Biochemist: The target is a Dyadobacter 3-hydroxyacyl-[acyl-carrier-protein] dehydratase: MPLSNLYTITTLEQTPEQINCTLQIDAAHPVFQGHFPGSPVLPGVVQLEMVKAVLSKALGKAFALKEMSTCKFLEVLNPTETPQLTIQIQYKGVEPLDVNAVGKHGEKTYFKARASFQSII

The starting antibody Fv is: VH: QVQLVQSGAEVKKPGASVKVSCKGSGYYFILYDMHWVRQAPGQRLEWIGEIAIVYDTTKYNQKFKGRVTLTVDISASTAYMELSSLRSEDTAVYYCARAVNWLNIPILDIWGQGTLVTVSS VL: DVVMTQSPLSLPVTPGEPASISCRSSQSLLDSDGYNALNWYLQKPGQSPQLLIYGASNRASGVPDRFSGSGSGTDFTLKISRVEAEDVGVYYCMQAFQYPYTFGQGTKVEIK

Here is the predicted structure of the unmutated complex.
């Protein structure tokens, strides 16, 4: 995988229908050299992939995005300034899995997303 | 519905190049990696390479690295595989496949219909 | 490269009877998180491959529960508890542990 080791789940706490997870971002990852020289950026689509990765690890199965009903990217994430992201997920249902996710670090909120996921076909 | 539709069959002479297209529909194209796999007549499946669409980054099977190029046109939701310096042993059906990444494990969940490339004098 | 070896290569079965397919890798496919980077695909006659099992033991959505996968590390098994006519085709295991990703030779399942 070209994005291998771009981020790592470091903590994961799960209760019924809730997940609180901390991820480390490798600011030295080669993809940041081309995604913007001198000003590295973690794209919003990768932050959504992090939500999927957290769900997969917590629930022990693979998911595909079925529908994104809302998605707001509220801050630009520079991994040299913000090498850590906390993702908080509320989820319910099974097929589809309905998800509200928020990504934060310190006092900043980087994204809010409402989406549904499905088991892979 | 999620599907991948590939370009039609091709007949090429040795030394030529071929470019196969793979159009994705029914899903968020940029959120998934695209893989290419081929199958020569009567032979096993053989992995050619992959592209992480979000960063436009590739990984190739070294067997093909000097001759294969993977690209994408995000606005057209289309991936391309170009194979140069064709030989008769490159005669095969070429598949594109979408990958869901389950943590560090790519899973090829949706496949195109295949494109027959015939290389003959 | 990781070499993937399937057995048997040809498997004629009577409908309603079980079938078992072995897949062996030349090195462990168990990752640092404890997941096996081993997937199973079925290629029905004249069709593209389709996903059956991912991570050694997880069924893809829509795959009947008569299919099951097991094993870890280097030795993996795909079982069909009661073979049906629609199950004919070539079954491939694929390692997704390290580059280049590689497939087994295939096991051709056919009704006898």
């Amino acid at each position: 995988m070209p994005l291998s080791n771009l981020y790592t789940i470091t903590t994961l706490e799960q209760t019924p229908e809730q997940i609180n997870c901390t991820l480390q971002i490798d600011a030295a990852h080669p993809v940041f050299q081309g995604h913007f020289p001198g000003s590295p950026v973690l794209p919003g689509v990768v932050q959504l992939e992090m939500v999927k990765a957290v769900l997969s690890k917590a629930l022990g199965k693979a998911f595909a995005l079925k529908e994104m009903s809302t998605c707001k990217f509220l801050e630009v994430l520079n991994p040299t300034e913000t090498p850590q992201l906390t993702i908080q997920i509320q989820y319910k249902g099974v097929e589809p899995l309905d998800v509200n996710a928020v990504g934060k670090h310190g006092e900043k909120t980087y994204f809010k997303a409402r989406a549904s996921f499905q088991s892979i076909i | 519905q999620v599907q991948l539709v590939q370009s039609g069959a091709e007949v090429k002479k040795p030394g030529a190049s071929v470019k196969v297209s793979c159009k994705g529909s029914g899903y968020y194209f940029i959120l998934y990696d695209m893989h290419w796999v081929r199958q020569a007549p009567g032979q096993r499946l053989e992995w050619i390479g992959e592209i992480a669409i979000v960063y436009d980054t590739t990984k190739y099977n070294q067997k093909f690295k000097g001759r294969v190029t993977l690209t994408v046109d995000i606005s057209a939701s289309t991936a391309y595989m170009e194979l140069s310096s064709l030989r008769s042993e490159d005669t095969a059906v070429y598949y594109c496949a979408r990958a869901v990444n389950w943590l560090n494990i790519p899973i090829l969940d949706i496949w195109g219909q295949g494109t027959l490339v015939t290389v003959s004098s | 490269d990781v070499v993937m070896t399937q057995s048997p290569l040809s498997l004629p079965v009577t409908p309603g009877e079980p079938a078992s397919i072995s897949c062996r890798s030349s090195q462990s496919l168990l990752d640092s998180d404890g997941y096996n980077a081993l997937n199973w695909y079925l290629q029905k006659p004249g069709q593209s491959p389709q996903l059956l099992i991912y991570g050694a033991s997880n069924r893809a959505s829509g795959v009947p529960d008569r299919f099951s996968g097991s094993g870890s590390g280097t030795d993996f098994t795909l079982k069909i508890s009661r073979v049906e006519a629609e199950d004919v085709g070539v079954y491939y295991c694929m390692q997704a542990f390290q580059y280049p990703y590689t497939f087994g030779q295939g096991t051709k399942v056919e009704i006898k």

Structural biologist: Every structure and binding outcome we discuss is computed rather than measured.

Biochemist: Numbering each chain sequentially, with H: and L: for the antibody's heavy and light chains and no prefix for the target, would you expect H:V54Y + H:N101E to loosen the hold?

Structural biologist: Yes, the predicted hold loosens greatly, so both changes are dropped. H:V54 in CDR-H2 nestles against P43, V45 and V46, while H:N101 in CDR-H3 meets M1. The variant cannot be placed reliably, but tyrosine may be too large for the valine's niche.

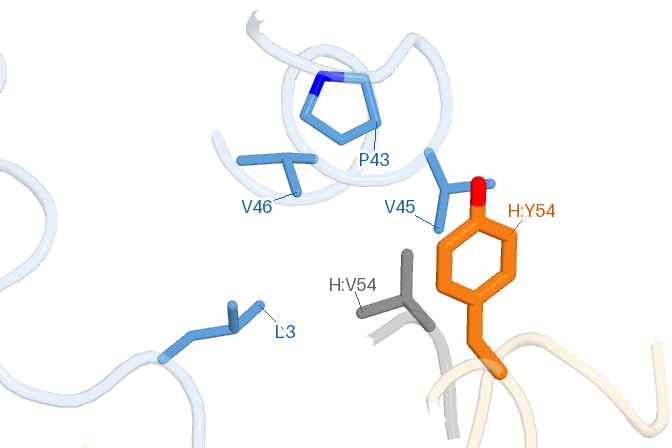
H:V54Y is shown with the old side chain gray, the new one orange, and target residues L3, P43, V45 and V46 blue. These views use one predicted model apiece and draw its polar contacts as dashes; a bond that most other predictions lack is treated as absent in the text.

Biochemist: Does H:I30T + H:D33N + H:I107V retain less affinity than the starting design?

Structural biologist: No, it has more predicted affinity and becomes the best design so far. Both CDR-H1 positions still only graze the target, and H:V107 in CDR-H3 keeps the contact with I120. Elsewhere, H:L31 gains L65, H:L103 gains S56 and H:D109 gains I120, although the salt bridge from L:D33 to K57 disappears. The added packing may outweigh that loss.

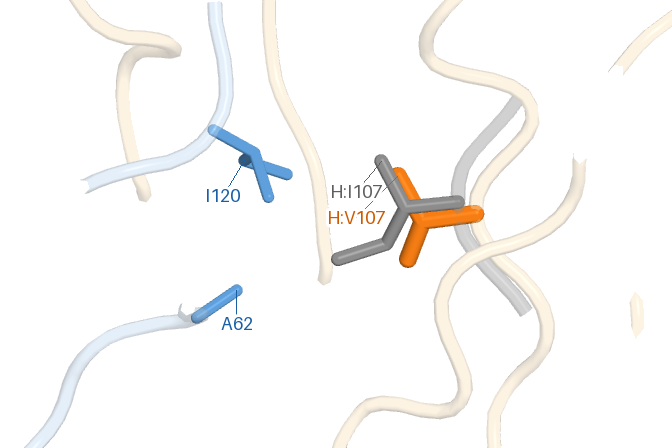
H:I107V is shown beside target residues A62 and I120.

Biochemist: Imagine adding only H:Y28W + L:Y99F + L:Y101E. How would affinity compare?

Structural biologist: Predicted affinity is far lower, so these are discarded. H:Y28 in CDR-H1 hydrogen-bonds to the M68 backbone and L:Y99 in CDR-L3 to the M1 backbone, while L:Y101 has no consistent partner here. No dependable complex emerges, possibly because the replacements remove hydroxyls suited to those bonds.

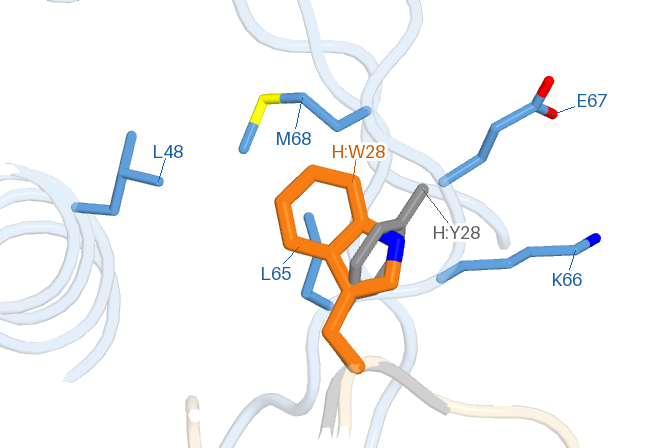
H:Y28W is overlaid on the earlier pose, near target residues L65, K66, E67 and M68.

Biochemist: For H:L31F + H:T57M + H:L103V, which way does binding move?

Structural biologist: Sharply downward in the prediction, so none is kept. H:L31 in CDR-H1 rests on V45 and L65, and H:L103 in CDR-H3 on S56 and K57; H:T57 in CDR-H2 makes no lasting contact. The new contacts are uncertain, but phenylalanine could crowd one leucine site while valine falls short at the other.

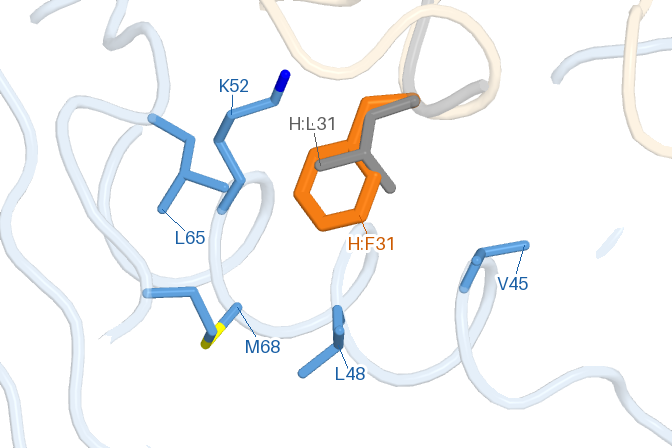
H:L31F is shown among target residues V45, L48, K52, L65 and M68.

Biochemist: Does H:T57K + H:D109T weaken or strengthen the association?

Structural biologist: It greatly weakens the modelled association and is set aside. H:T57 has no regular partner, and H:D109 in CDR-H3 lies against I120. With the variant's placement unresolved, these contacts do not explain so large a loss.

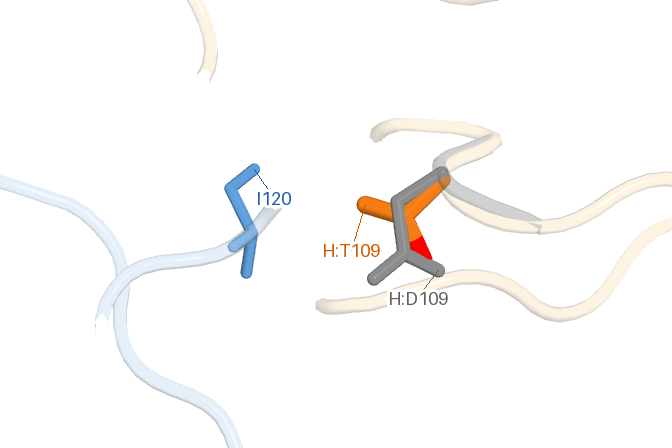
H:D109T is overlaid on the earlier pose, beside target residue I120.

Biochemist: Is binding preserved, improved or reduced following H:N33P + H:V54A + H:W102F?

Structural biologist: Predicted binding improves, making this the best design so far. In CDR-H3, H:W102 touches only A62, whereas H:F102 reaches S56, G60, K61 and A62, suggesting that the smaller ring seats better. H:A54 keeps V45 but loses P43, and H:P33 gives up faint contacts with M1 and P2. The changes arrive together, so none earns sole credit.

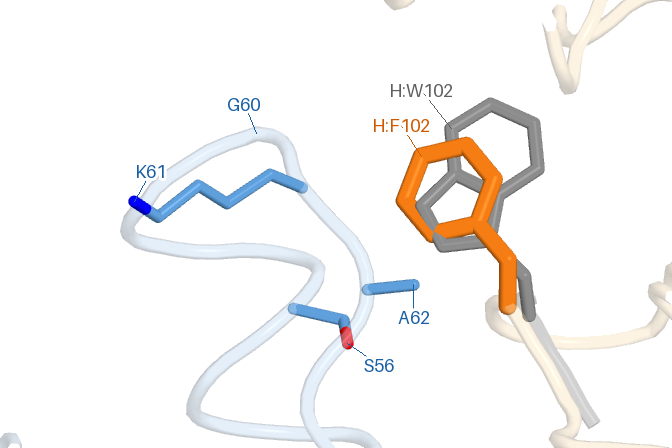
H:W102F is shown with target residues S56, G60, K61 and A62.

Biochemist: Would you expect H:A52V + H:F102Q to loosen the hold?

Structural biologist: Yes, the computed hold is far looser, and neither change stays. H:A52 in CDR-H2 sits against P2, where a branched side chain may not fit. Glutamine also replaces the ring lying along G60 to A62 with a flexible polar group. Either could matter, as the new arrangement is unclear.

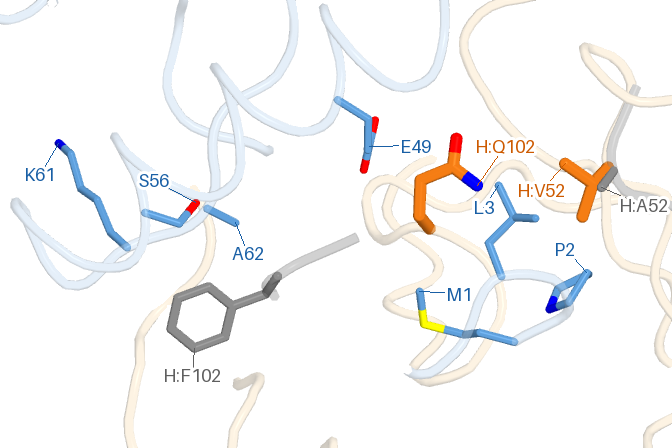
H:A52V + H:F102Q is overlaid on the earlier pose, with target residues including P2, S56, K61 and A62.

Biochemist: Does H:D56N + H:N101E + H:N104D retain less affinity than the best design so far?

Structural biologist: Yes, it is predicted to retain far less and is dropped. H:D56 in CDR-H2 lacks a stable contact, and H:N104 in CDR-H3 merely brushes M1. H:N101, however, touches M1 and hydrogen-bonds to E49. Glutamate there could repel E49, which would also fit the first trial, though neither variant isolates it or yields a trustworthy structure.

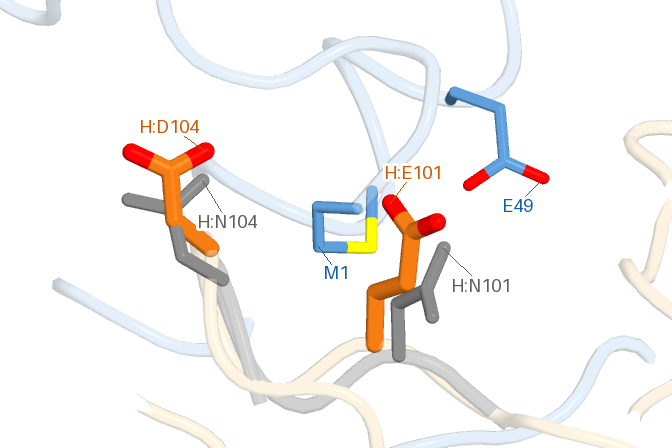
H:N101E + H:N104D is shown near target residues M1 and E49.

Biochemist: Imagine a version differing only by H:A54V + H:D109N. How would its affinity compare?

Structural biologist: Expected affinity is higher, and it becomes the best design so far. The restored valine covers P43 and V46 as well as V45, and neighbouring H:Y55 regains H35. H:N109 keeps I120 and adds a hydrogen bond to the I121 backbone. Fuller hydrophobic packing and a neutral amide near the target's C-terminus may both help.

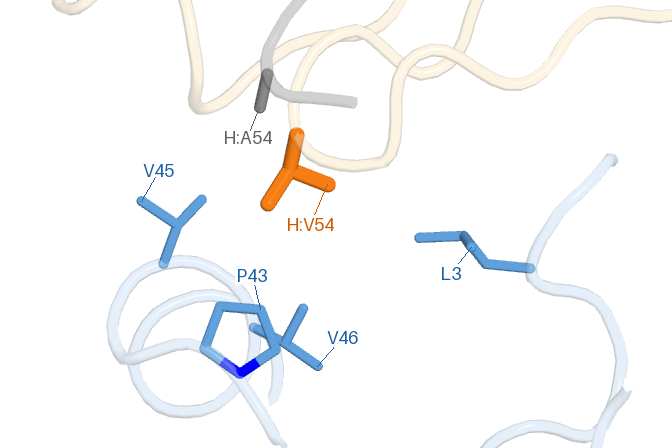
H:A54V is shown with target residues L3, P43, V45 and V46.

Biochemist: In which direction does H:Y28F + H:I105W + L:S61D shift binding?

Structural biologist: Predicted binding falls steeply, so these are left behind. H:Y28 bonds to the M68 backbone, H:I105 in CDR-H3 skims M1, and L:S61 in CDR-L2 touches S119 and I121 while pairing backbones with I120. The variant's geometry is uncertain, but a missing hydroxyl, extra bulk or negative charge near the C-terminus could each hurt.

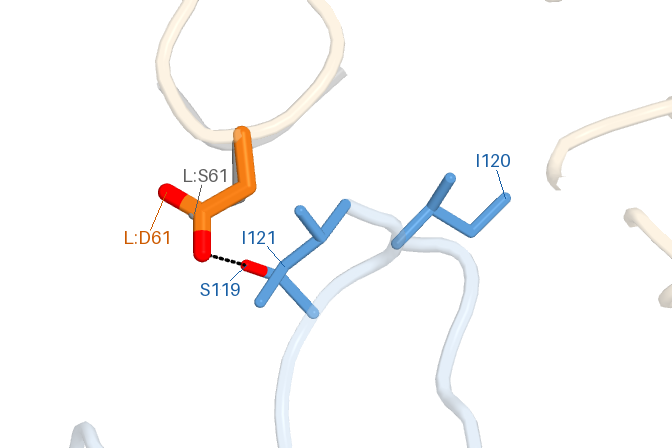
L:S61D is shown beside target residues S119, I120 and I121.

Biochemist: Does H:Y32W + H:Y55I weaken or strengthen the association?

Structural biologist: It weakens the predicted association severely and is not kept. H:Y32 in CDR-H1 contacts A64 and bonds to the L65 backbone, while H:Y55 in CDR-H2 sits among L3, V31, H35, P43 and V46. There is no clear new placement, but tryptophan may forfeit the bond, and isoleucine may underfill the pocket.

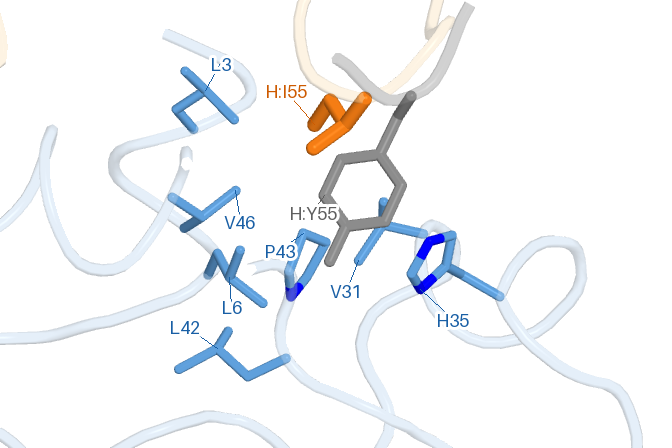
H:Y55I is shown among target residues including L3, V31, H35, P43 and V46.

Biochemist: Is binding preserved, improved or reduced following H:T30I + H:V107I?

Structural biologist: Modelled binding is roughly preserved, so the best design so far stands. H:I30 presses on V45, which threonine only grazes, and H:I107 meets I121 instead of I120. Neighbours also trade contacts around I120 and I121, apparently without net benefit. Since both changes are reversions, they seem to matter little together in this background.

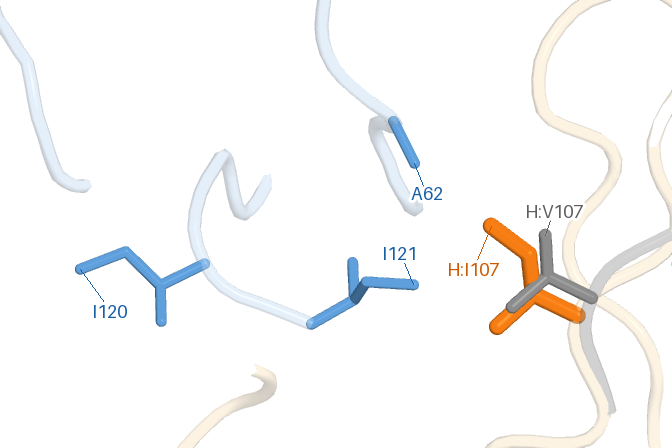
H:V107I is shown with target residues A62, I120 and I121.

Biochemist: Would you expect H:F102Y + H:N109Q + L:Y54F to loosen the hold?

Structural biologist: Yes, the predicted hold loosens drastically, and all are discarded. Framework residue L:Y54 touches K61, A62 and I120 and bonds to the A62 backbone, presumably through the hydroxyl that phenylalanine lacks. Glutamine may overshoot the bond from H:N109 to I121, and an added hydroxyl may disturb the seating of H:F102. Without a reliable structure, these remain guesses.

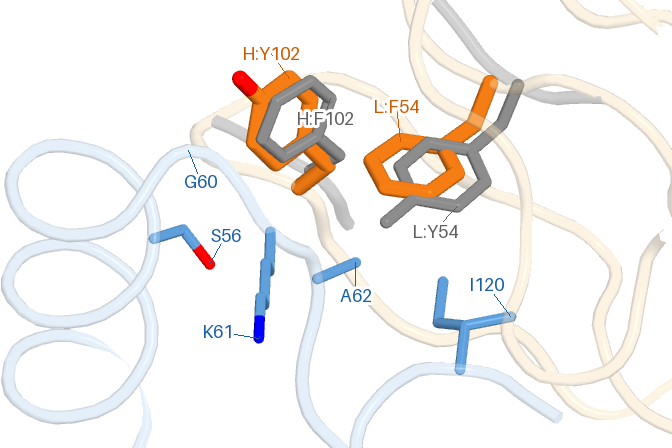
H:F102Y + L:Y54F is shown with target residues S56, G60, K61, A62 and I120.

Biochemist: Does H:V100M + L:N58T + L:A60Y retain less affinity?

Structural biologist: Yes, computed affinity is much lower, so none carries forward. H:V100 in CDR-H3 leans on I120; in CDR-L2, L:A60 meets I121 and L:N58 scarcely reaches G60. The variant settles into no convincing position, perhaps because larger side chains crowd the target's tail.

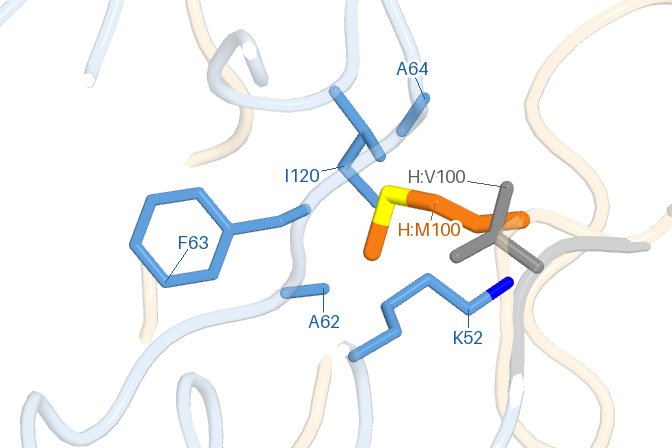
H:V100M is overlaid on the earlier pose, near target residues A62, F63, A64 and I120.

Biochemist: Which design is best overall?

Structural biologist: The one from the ninth trial, predicted to bind far better than the start. It carries H:I30T + H:D33P + H:W102F + H:I107V + H:D109N, and its sequence is: VH: QVQLVQSGAEVKKPGASVKVSCKGSGYYFTLYPMHWVRQAPGQRLEWIGEIAIVYDTTKYNQKFKGRVTLTVDISASTAYMELSSLRSEDTAVYYCARAVNFLNIPVLNIWGQGTLVTVSS VL: DVVMTQSPLSLPVTPGEPASISCRSSQSLLDSDGYNALNWYLQKPGQSPQLLIYGASNRASGVPDRFSGSGSGTDFTLKISRVEAEDVGVYYCMQAFQYPYTFGQGTKVEIK

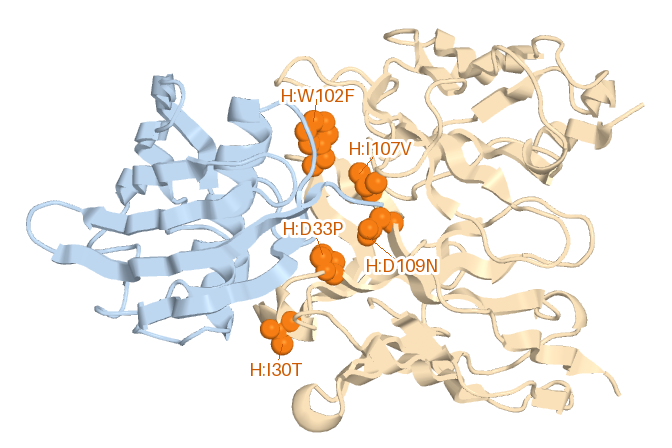
The final complex shows the target in pale blue and the binder in pale orange, with side chains that differ from the start as orange spheres.

Biochemist: What does this target want from a binder?

Structural biologist: The predictions favor closely fitted hydrophobic packing: valine at H:54 and tyrosine at H:55 around P43 and V46, phenylalanine at H:102 along G60 to A62, and leucines at H:31 and H:103. Tyrosines at H:28, H:32, L:54, L:99 and L:101 supply hydrogen bonds to the target's backbone. The I120 and I121 tail appears to suit compact residues at H:100, L:60 and L:61, valine or isoleucine at H:107, and asparagine at H:109.

They argue against extra bulk at H:52, H:54 or around that tail, against removing the bonding hydroxyls, and against acidic residues near E49. Every trial combines changes, so each single-position preference remains an inference.